User: The target is a phosphotyrosine protein phosphatase I domain-containing protein from Chlorobiales: MKRSILFLCTANAIRSQIAHALLESLSADFVVYSAGVTPVRTIDKLTFQTLREIGVDISSHRTSDIEEFRHVTLDILITMSATAYRDCPRWLYENEQLICGHWGFEDISGRGAARFRELRDHIMLHLRAFLAEYRPELSRDELAALVRKFTR

The starting binder is a nanobody: QVQLVESGGGLVQPGGSLRLSCAASGITFSGASMGWYRQAPGKQRELVARSLYRGPARYADSVKGRFTISRDNDKSTVYLQMNSLKPEDTAVYYCNIIAYDDSLDRVVTSWGQGTQVTVSS

Predicted complex (target, then binder):
């Protein structure tokens, strides 16, 4: 049975979309979601472009509001921005079964393609390192410790 | 490019009401997500309410039932109606916009200058 993981950032247009797409491309062991605490209507053009450069197509992705997930059972929540961490709804933190982690990455809104490629590659390395230690057989406590180990 | 102008702050007695306005220019308002944040002296800025480009409004627990966010897309303005005000609502209130700029194909973010709300007996 696959574990569910949600990547949460501010707008769901850059960081959480990159993490969403890359984890889906790297592993079949997860059901992957992404959302924003203040989503925008459209994913940033450079997010599409820089992922396509490495063969990852997210044309089917859309931005989502974190509140849309109130009735979705989630195993893991990863916040990726300081704003997402601060503005995360209480109903997520009050869920004692939810494993929460913070894997913070810089806000690069408005930056050029080179900066987006650096962010993409940095997220990729982080996910690969996590996946190298991940096994589906991990207990909840072991998984929580692993998620916390990758805090940044 | 994107400019936000807040207004409507002031001094009120506990139990009173105020209505804040935030007028936006330089962006397509109907596709934007906007929020009101507040910062009390010595505290971190906190979310009060959000008016998303779609979907229902969202509120901090401390203001639910007392504050109402609304928007007028024709006037490119978001409002915060604040009723039953308490001394702990005293803060500078900031308007924030996060939107996709169609001319740039990029996400943009902007903050207003803030408007003071003081609730004092």
């Amino acid at each position: 049975m696959k574990r569910s993981i949600l990547f949460l950032c501010t707008a769901n247009a850059i960081r959480s979309q990159i993490a969403h797409a890359l984890l889906e491309s790297l592993s079949a062991d997860f059901v992957v979601y992404s959302a924003g605490v203040t989503p925008v209507r459209t994913i940033d053009k450079l997010t599409f472009q820089t992922l396509r450069e490495i063969g990852v197509d997210i044309s089917s992705h859309r931005t989502s509001d974190i509140e849309e997930f109130r009735h979705v059972t989630l195993d893991i929540l990863i916040t990726m921005s300081a704003t997402a961490y601060r503005d995360c709804p209480r109903w997520l933190y009050e869920n004692e079964q939810l494993i929460c982690g913070h894997w913070g990455f810089e806000d690069i809104s408005g930056r050029g393609a080179a900066r987006f490629r650096e962010l993409r590659d940095h997220i990729m390395l982080h996910l690969r390192a996590f996946l190298a230690e991940y096994r589906p057989e991990l207990s909840r406590d072991e998984l929580a410790a692993l998620v916390r180990k990758f805090t940044r | 490019q994107v400019q936000l102008v807040e207004s409507g702050g002031g001094l009120v007695q506990p139990g009173g009401s105020l209505r804040l306005s935030c007028a936006a220019s330089g962006i397509t308002f109907s596709g934007a997500s906007m929020g009101w944040y507040r910062q009390a002296p010595g505290k971190q800025r906190e979310l009060v309410a959000r008016s998303l480009y779609r979907g229902p409004a969202r509120y901090a627990d401390s203001v639910k039932g007392r504050f109402t966010i609304s928007r007028d897309n024709d006037k490119s303005t978001v409002y915060l109606q604040m009723n039953s005000l308490k001394p702990e609502d005293t803060a500078v209130y900031y308007c924030n916009i996060i939107a996709y700029d169609d001319s740039l194909d990029r996400v943009v973010t902007s903050w207003g200058q803030g408007t003071q709300v003081t609730v004092s007996s």

Where do they meet?

Reply: The site centers on the target's V37–D44 loop and adjoining K45 and L46, with D65, E67, D87, R90 and the D107–R111 stretch also taking part. The nanobody uses all three CDRs and some framework. Numbering is sequential along each chain, not an antibody scheme. All structures and binding outcomes here are computed, and none is measured.

User: In CDR2, Y53 lies against target P39, V40 and R41. What does Y53L do?

Reply: It is predicted to bind much worse than the starting design, and no reliable pose emerges. Leucine may be a poor substitute for a flat ring against proline and arginine.

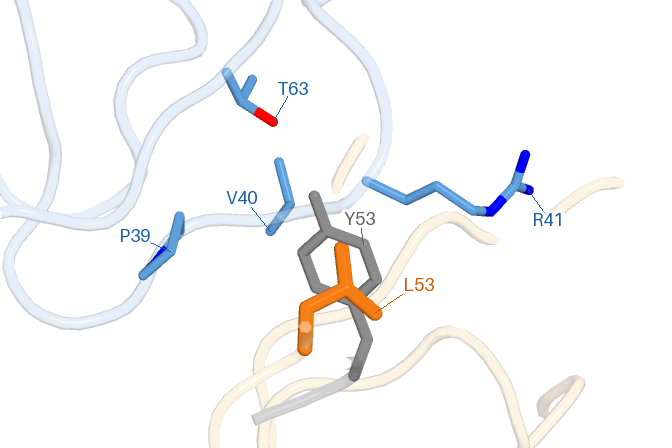
Y53L overlaid on the earlier pose near target P39, V40 and R41, with the old side chain gray, the new one orange and target residues blue. Throughout, dashed lines are the polar contacts of just the one model drawn; the text counts only contacts that most of the models share.

User: And Y53I, at that same contact?

Reply: This also underperforms the start in silico, though less severely, and its placement is uncertain. Both aliphatic residues fall short, suggesting that hydrophobicity alone is insufficient.

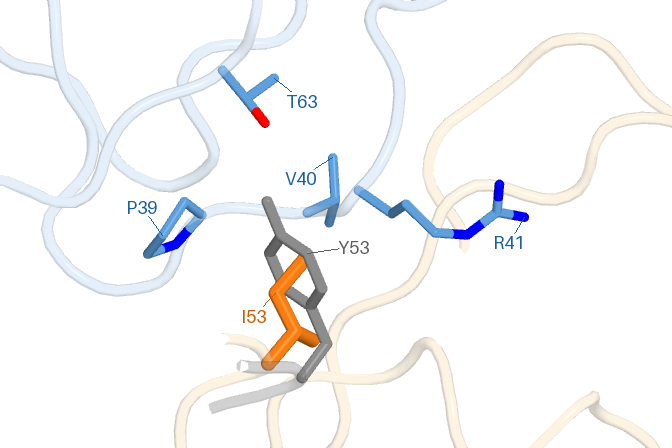
Y53I overlaid on the earlier pose beside target P39, V40 and R41.

User: Y100 in CDR3 rests on target T42. How does Y100N fare?

Reply: The calculation strongly favors it, making it the incumbent, the best design so far. N100 packs against target V40 and T42, hydrogen-bonding to the R41 and T42 backbone and the T42 side chain. A compact amide probably satisfies polar groups that the ring could only cover.

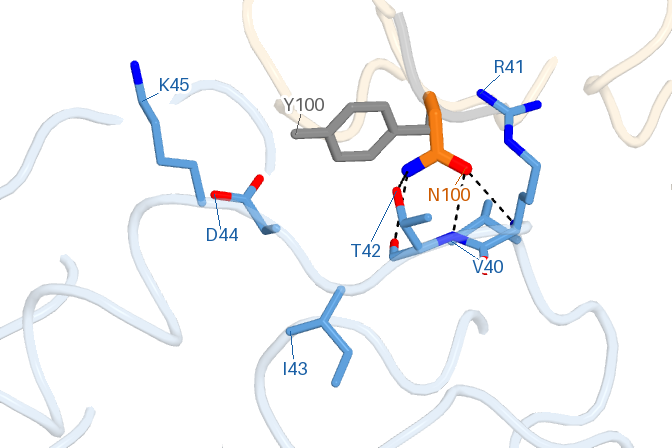
Y100N with target residues V40 through K45.

User: Next is Y53L/A99Q/R106K. Y53 now touches target R41, and A99 grazes V40. R106 contacts target D44, K45 and L46, with a salt bridge to D44 and a hydrogen bond to the R111 backbone.

Reply: This variant is expected to be a much weaker binder than the incumbent and has no dependable pose. Y53L is already disfavored alone, but blame cannot be divided among the three.

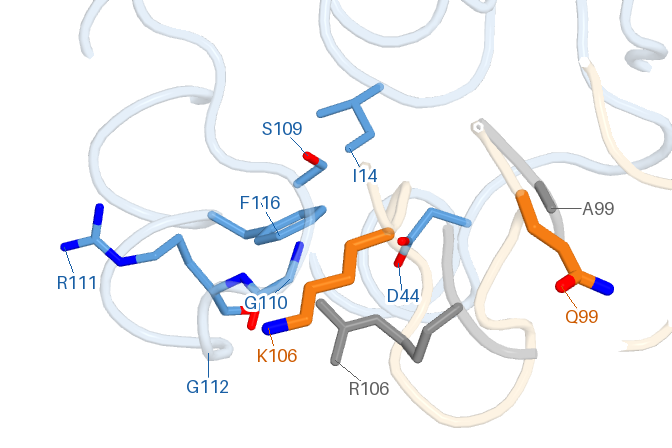
R106K and A99Q overlaid on the earlier pose, with target D44, R111 and F116.

User: What about G31Y/R50L/S103G? G31 in CDR1 skims target R41, R50 in CDR2 packs against target T38, and S103 in CDR3 has no lasting contact.

Reply: The combination is predicted to bind better and becomes the incumbent. Y31 lies on target R41, L50 brushes V37 and T38, and G103 stays clear. Framework Q44 and L47 gain contacts with target R86 and D87, respectively, while S33 loses its hydrogen bond to target P39. A ring against arginine may help, but no substitution is tested alone.

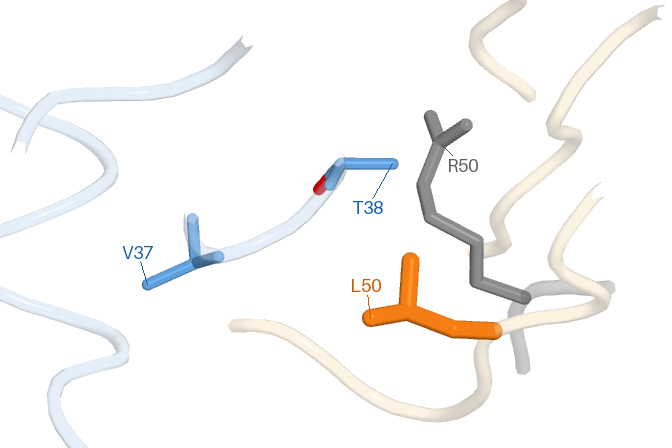
R50L beside target V37 and T38.

User: R58 in CDR2 hydrogen-bonds to the backbone of target V37, forms a salt bridge with D65 and touches E67. What happens with R58L?

Reply: It is predicted to be highly deleterious, leaving the binding mode unresolved. Leucine offers neither charge nor side-chain hydrogen bonds, which this acidic patch probably needs.

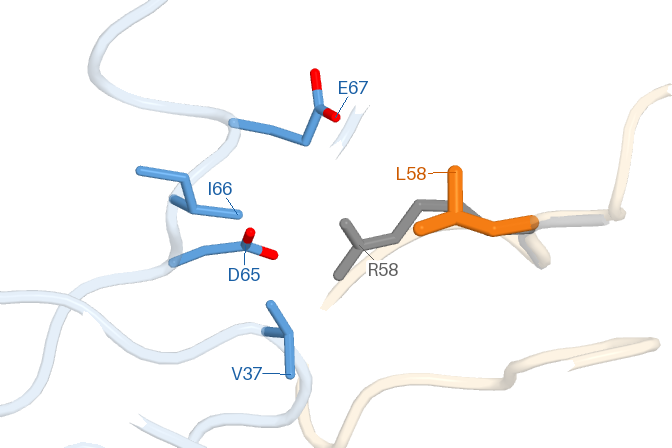
R58L overlaid on the earlier pose near target V37, D65 and E67.

User: A99 in CDR3 only grazes target V40. How about A99L?

Reply: It underperforms the incumbent by a wide margin in silico, with no trustworthy pose. So light a contact does not explain that. Extra bulk may crowd the interface or distort CDR3, which could also apply to A99Q.

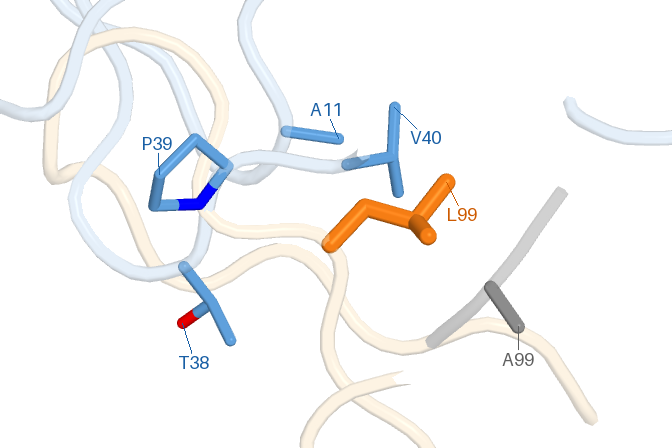
A99L overlaid on the earlier pose among target A11, T38, P39 and V40.

User: R106 pairs with target D44, packs on L46 and bonds to the R111 backbone. What does R106K do alone?

Reply: It is strongly disfavored by the calculation. K106 hardly reaches target D44, and the salt bridge, backbone bond and L46 packing disappear. Positive charge seems insufficient: arginine's longer, forked end can engage several partners at once.

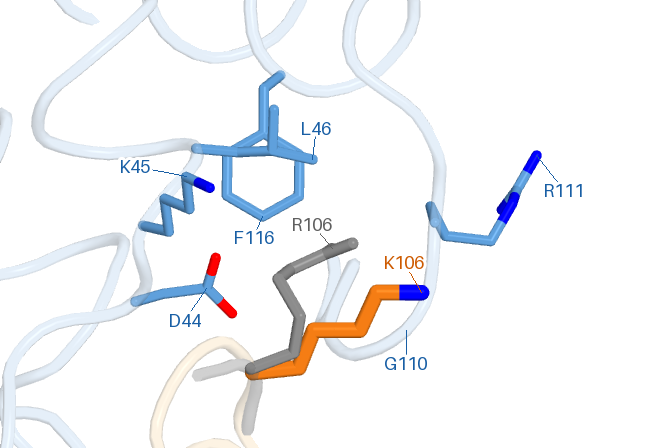
R106K with target D44, L46 and R111.

User: T109 in CDR3 lightly touches target D107 and S109. And T109R?

Reply: The substitution is predicted to be neutral, so the incumbent stays. R109 packs against target T10, D107 and S109 and forms a salt bridge with D107, but also approaches target R15. That repulsion may cancel the gain.

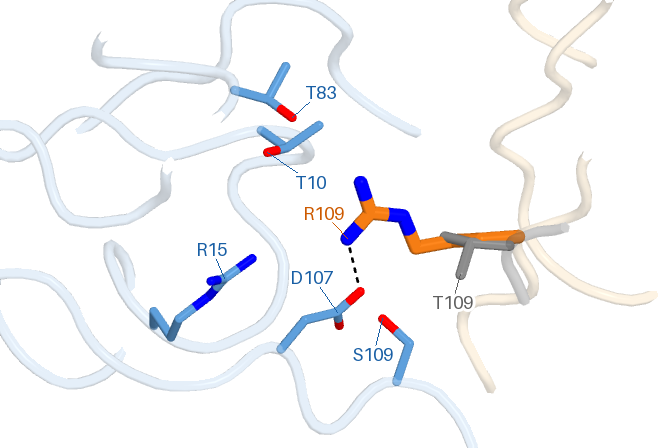
T109R among target T10, R15, D107 and S109.

User: N100 touches target V40 and hydrogen-bonds with R41 and T42. How does N100D compare?

Reply: It is predicted to bind far worse. D100 gains a salt bridge with target R41 and still bonds to the R41 backbone and T42 side chain, but loses the T42 backbone bond and V40 packing. Aspartate lacks the amide's hydrogen-bond donor and is costlier to bury, which may outweigh the charge pairing.

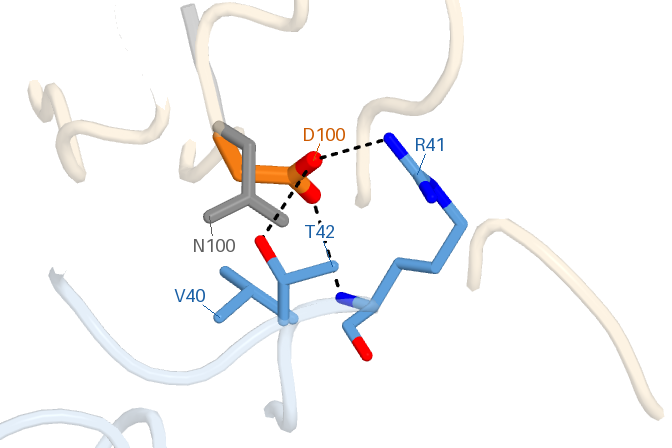
N100D beside target V40, R41 and T42.

User: S33 in CDR1 now just brushes target T38 and P39. What about S33N?

Reply: This outperforms the incumbent in silico and replaces it. N33 packs on target T38 and hydrogen-bonds to the backbone of T38 and P39, although binder Y53 and V107 lose packing on target V40. The longer side chain probably reaches the backbone more readily than serine.

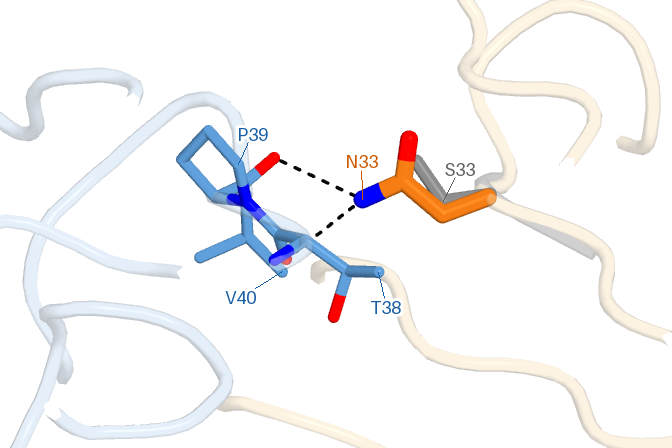
S33N next to target T38, P39 and V40.

User: L52 in CDR2 sits against target T38. What does L52Q give?

Reply: A weaker binder is expected. Q52 still packs on target T38, and binder D105 gains a salt bridge with target K45, so the contacts do not explain the drop. Perhaps an amide is partly buried without a partner.

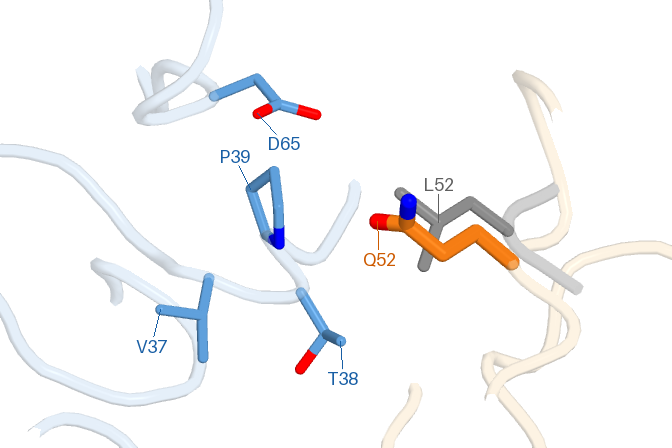
L52Q near target V37, T38, P39 and D65.

User: What if N100Y restores tyrosine where N100 bonds to target R41 and T42?

Reply: The reversion is predicted to be deleterious. Y100 merely rests on target T42, and binder L104 loses its packing on target R41 and its backbone bond to T42. Asparagine may also help seat neighboring CDR3 residues.

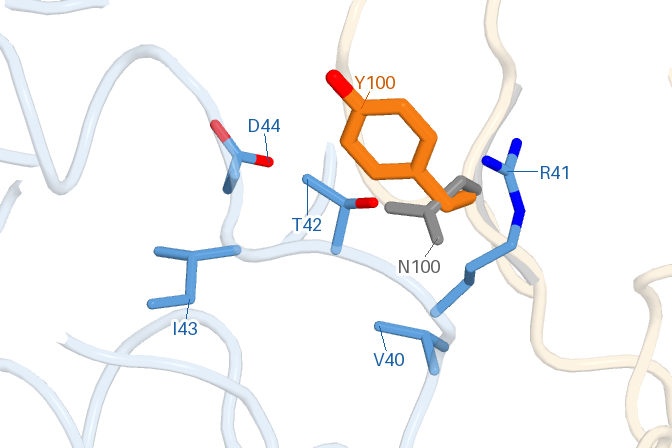
N100Y with target residues V40 through D44.

User: Consider Y31T/R58L/R106Y. Y31 lies on target R41, R58 engages target V37 and D65, and R106 engages target D44, L46 and R111.

Reply: The calculation heavily disfavors it and settles on no convincing pose. Removing both arginines from their acidic partners is a plausible cause, consistent with the single substitutions there. The effect of Y31T cannot be separated out.

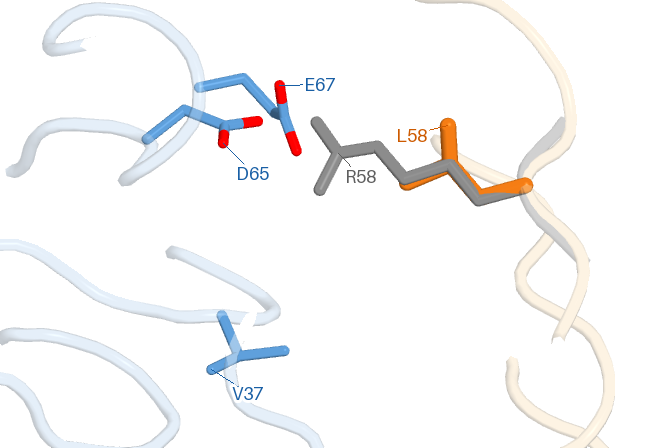
R58L overlaid on the earlier pose beside target V37, D65 and E67.

User: And Y31E/L52Y/D105W? Y31 packs on target R41 and L52 on target T38, while D105 in CDR3 touches target K45 and bonds with it backbone to backbone.

Reply: Binding is predicted to be much worse. E31 forms a salt bridge with target R41, Y52 contacts P39 instead of T38, and W105 keeps only the backbone bond to K45. Binder L104 loses its contacts with target R41 and T42. Lost packing may outweigh the new charge pair, but no single substitution can be blamed.

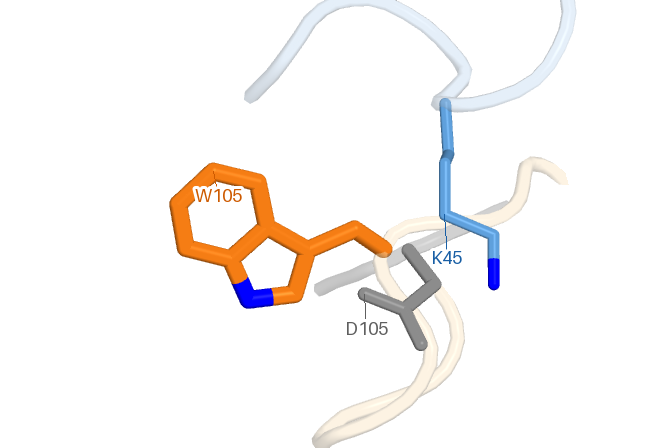
D105W beside target K45.

User: Which design comes out best overall?

Reply: The incumbent carrying G31Y/S33N/R50L/Y100N/S103G. It has a confidently modelled interface and is predicted to bind far better than the start.

Its sequence is: QVQLVESGGGLVQPGGSLRLSCAASGITFSYANMGWYRQAPGKQRELVALSLYRGPARYADSVKGRFTISRDNDKSTVYLQMNSLKPEDTAVYYCNIIANDDGLDRVVTSWGQGTQVTVSS

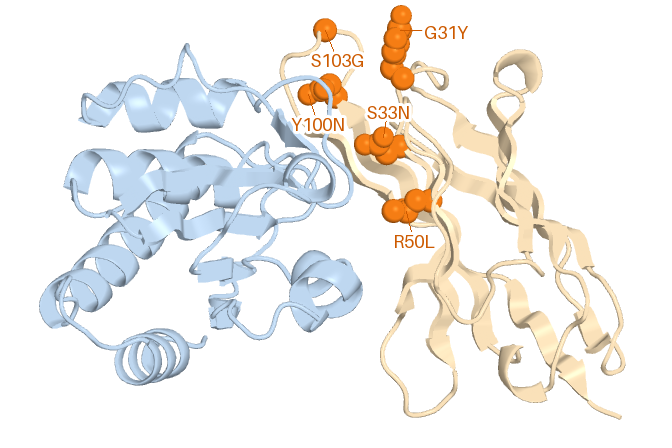
The whole final complex, with the target pale blue, the binder pale orange and side chains that differ from the start as orange spheres.

User: What does this target want from a binder?

Reply: The predictions favor neutral amides at binder positions 33 and 100, hydrogen-bonding to the backbone of the target's T38–T42 stretch. They also favor arginine at 58, facing target V37 and D65, and at 106, facing target D44 and R111.

Around these, binder Y53 and Y31 lie on target R41, and L50 and L52 on target T38, though the individual value of Y31 and L50 is untested. Binder L104, D105 and V107 add backbone bonds to target T42, K45 and D44, respectively, and framework D61 pairs with target R90.

The calculations argue against leucine or isoleucine at binder position 53, glutamine at 52, bulk at 99, aspartate or tyrosine at 100, and replacing either arginine, even with lysine at 106. New salt bridges alone bring no predicted gain in these variants, so the safer guide is to match the loop's backbone and preserve the packing around it.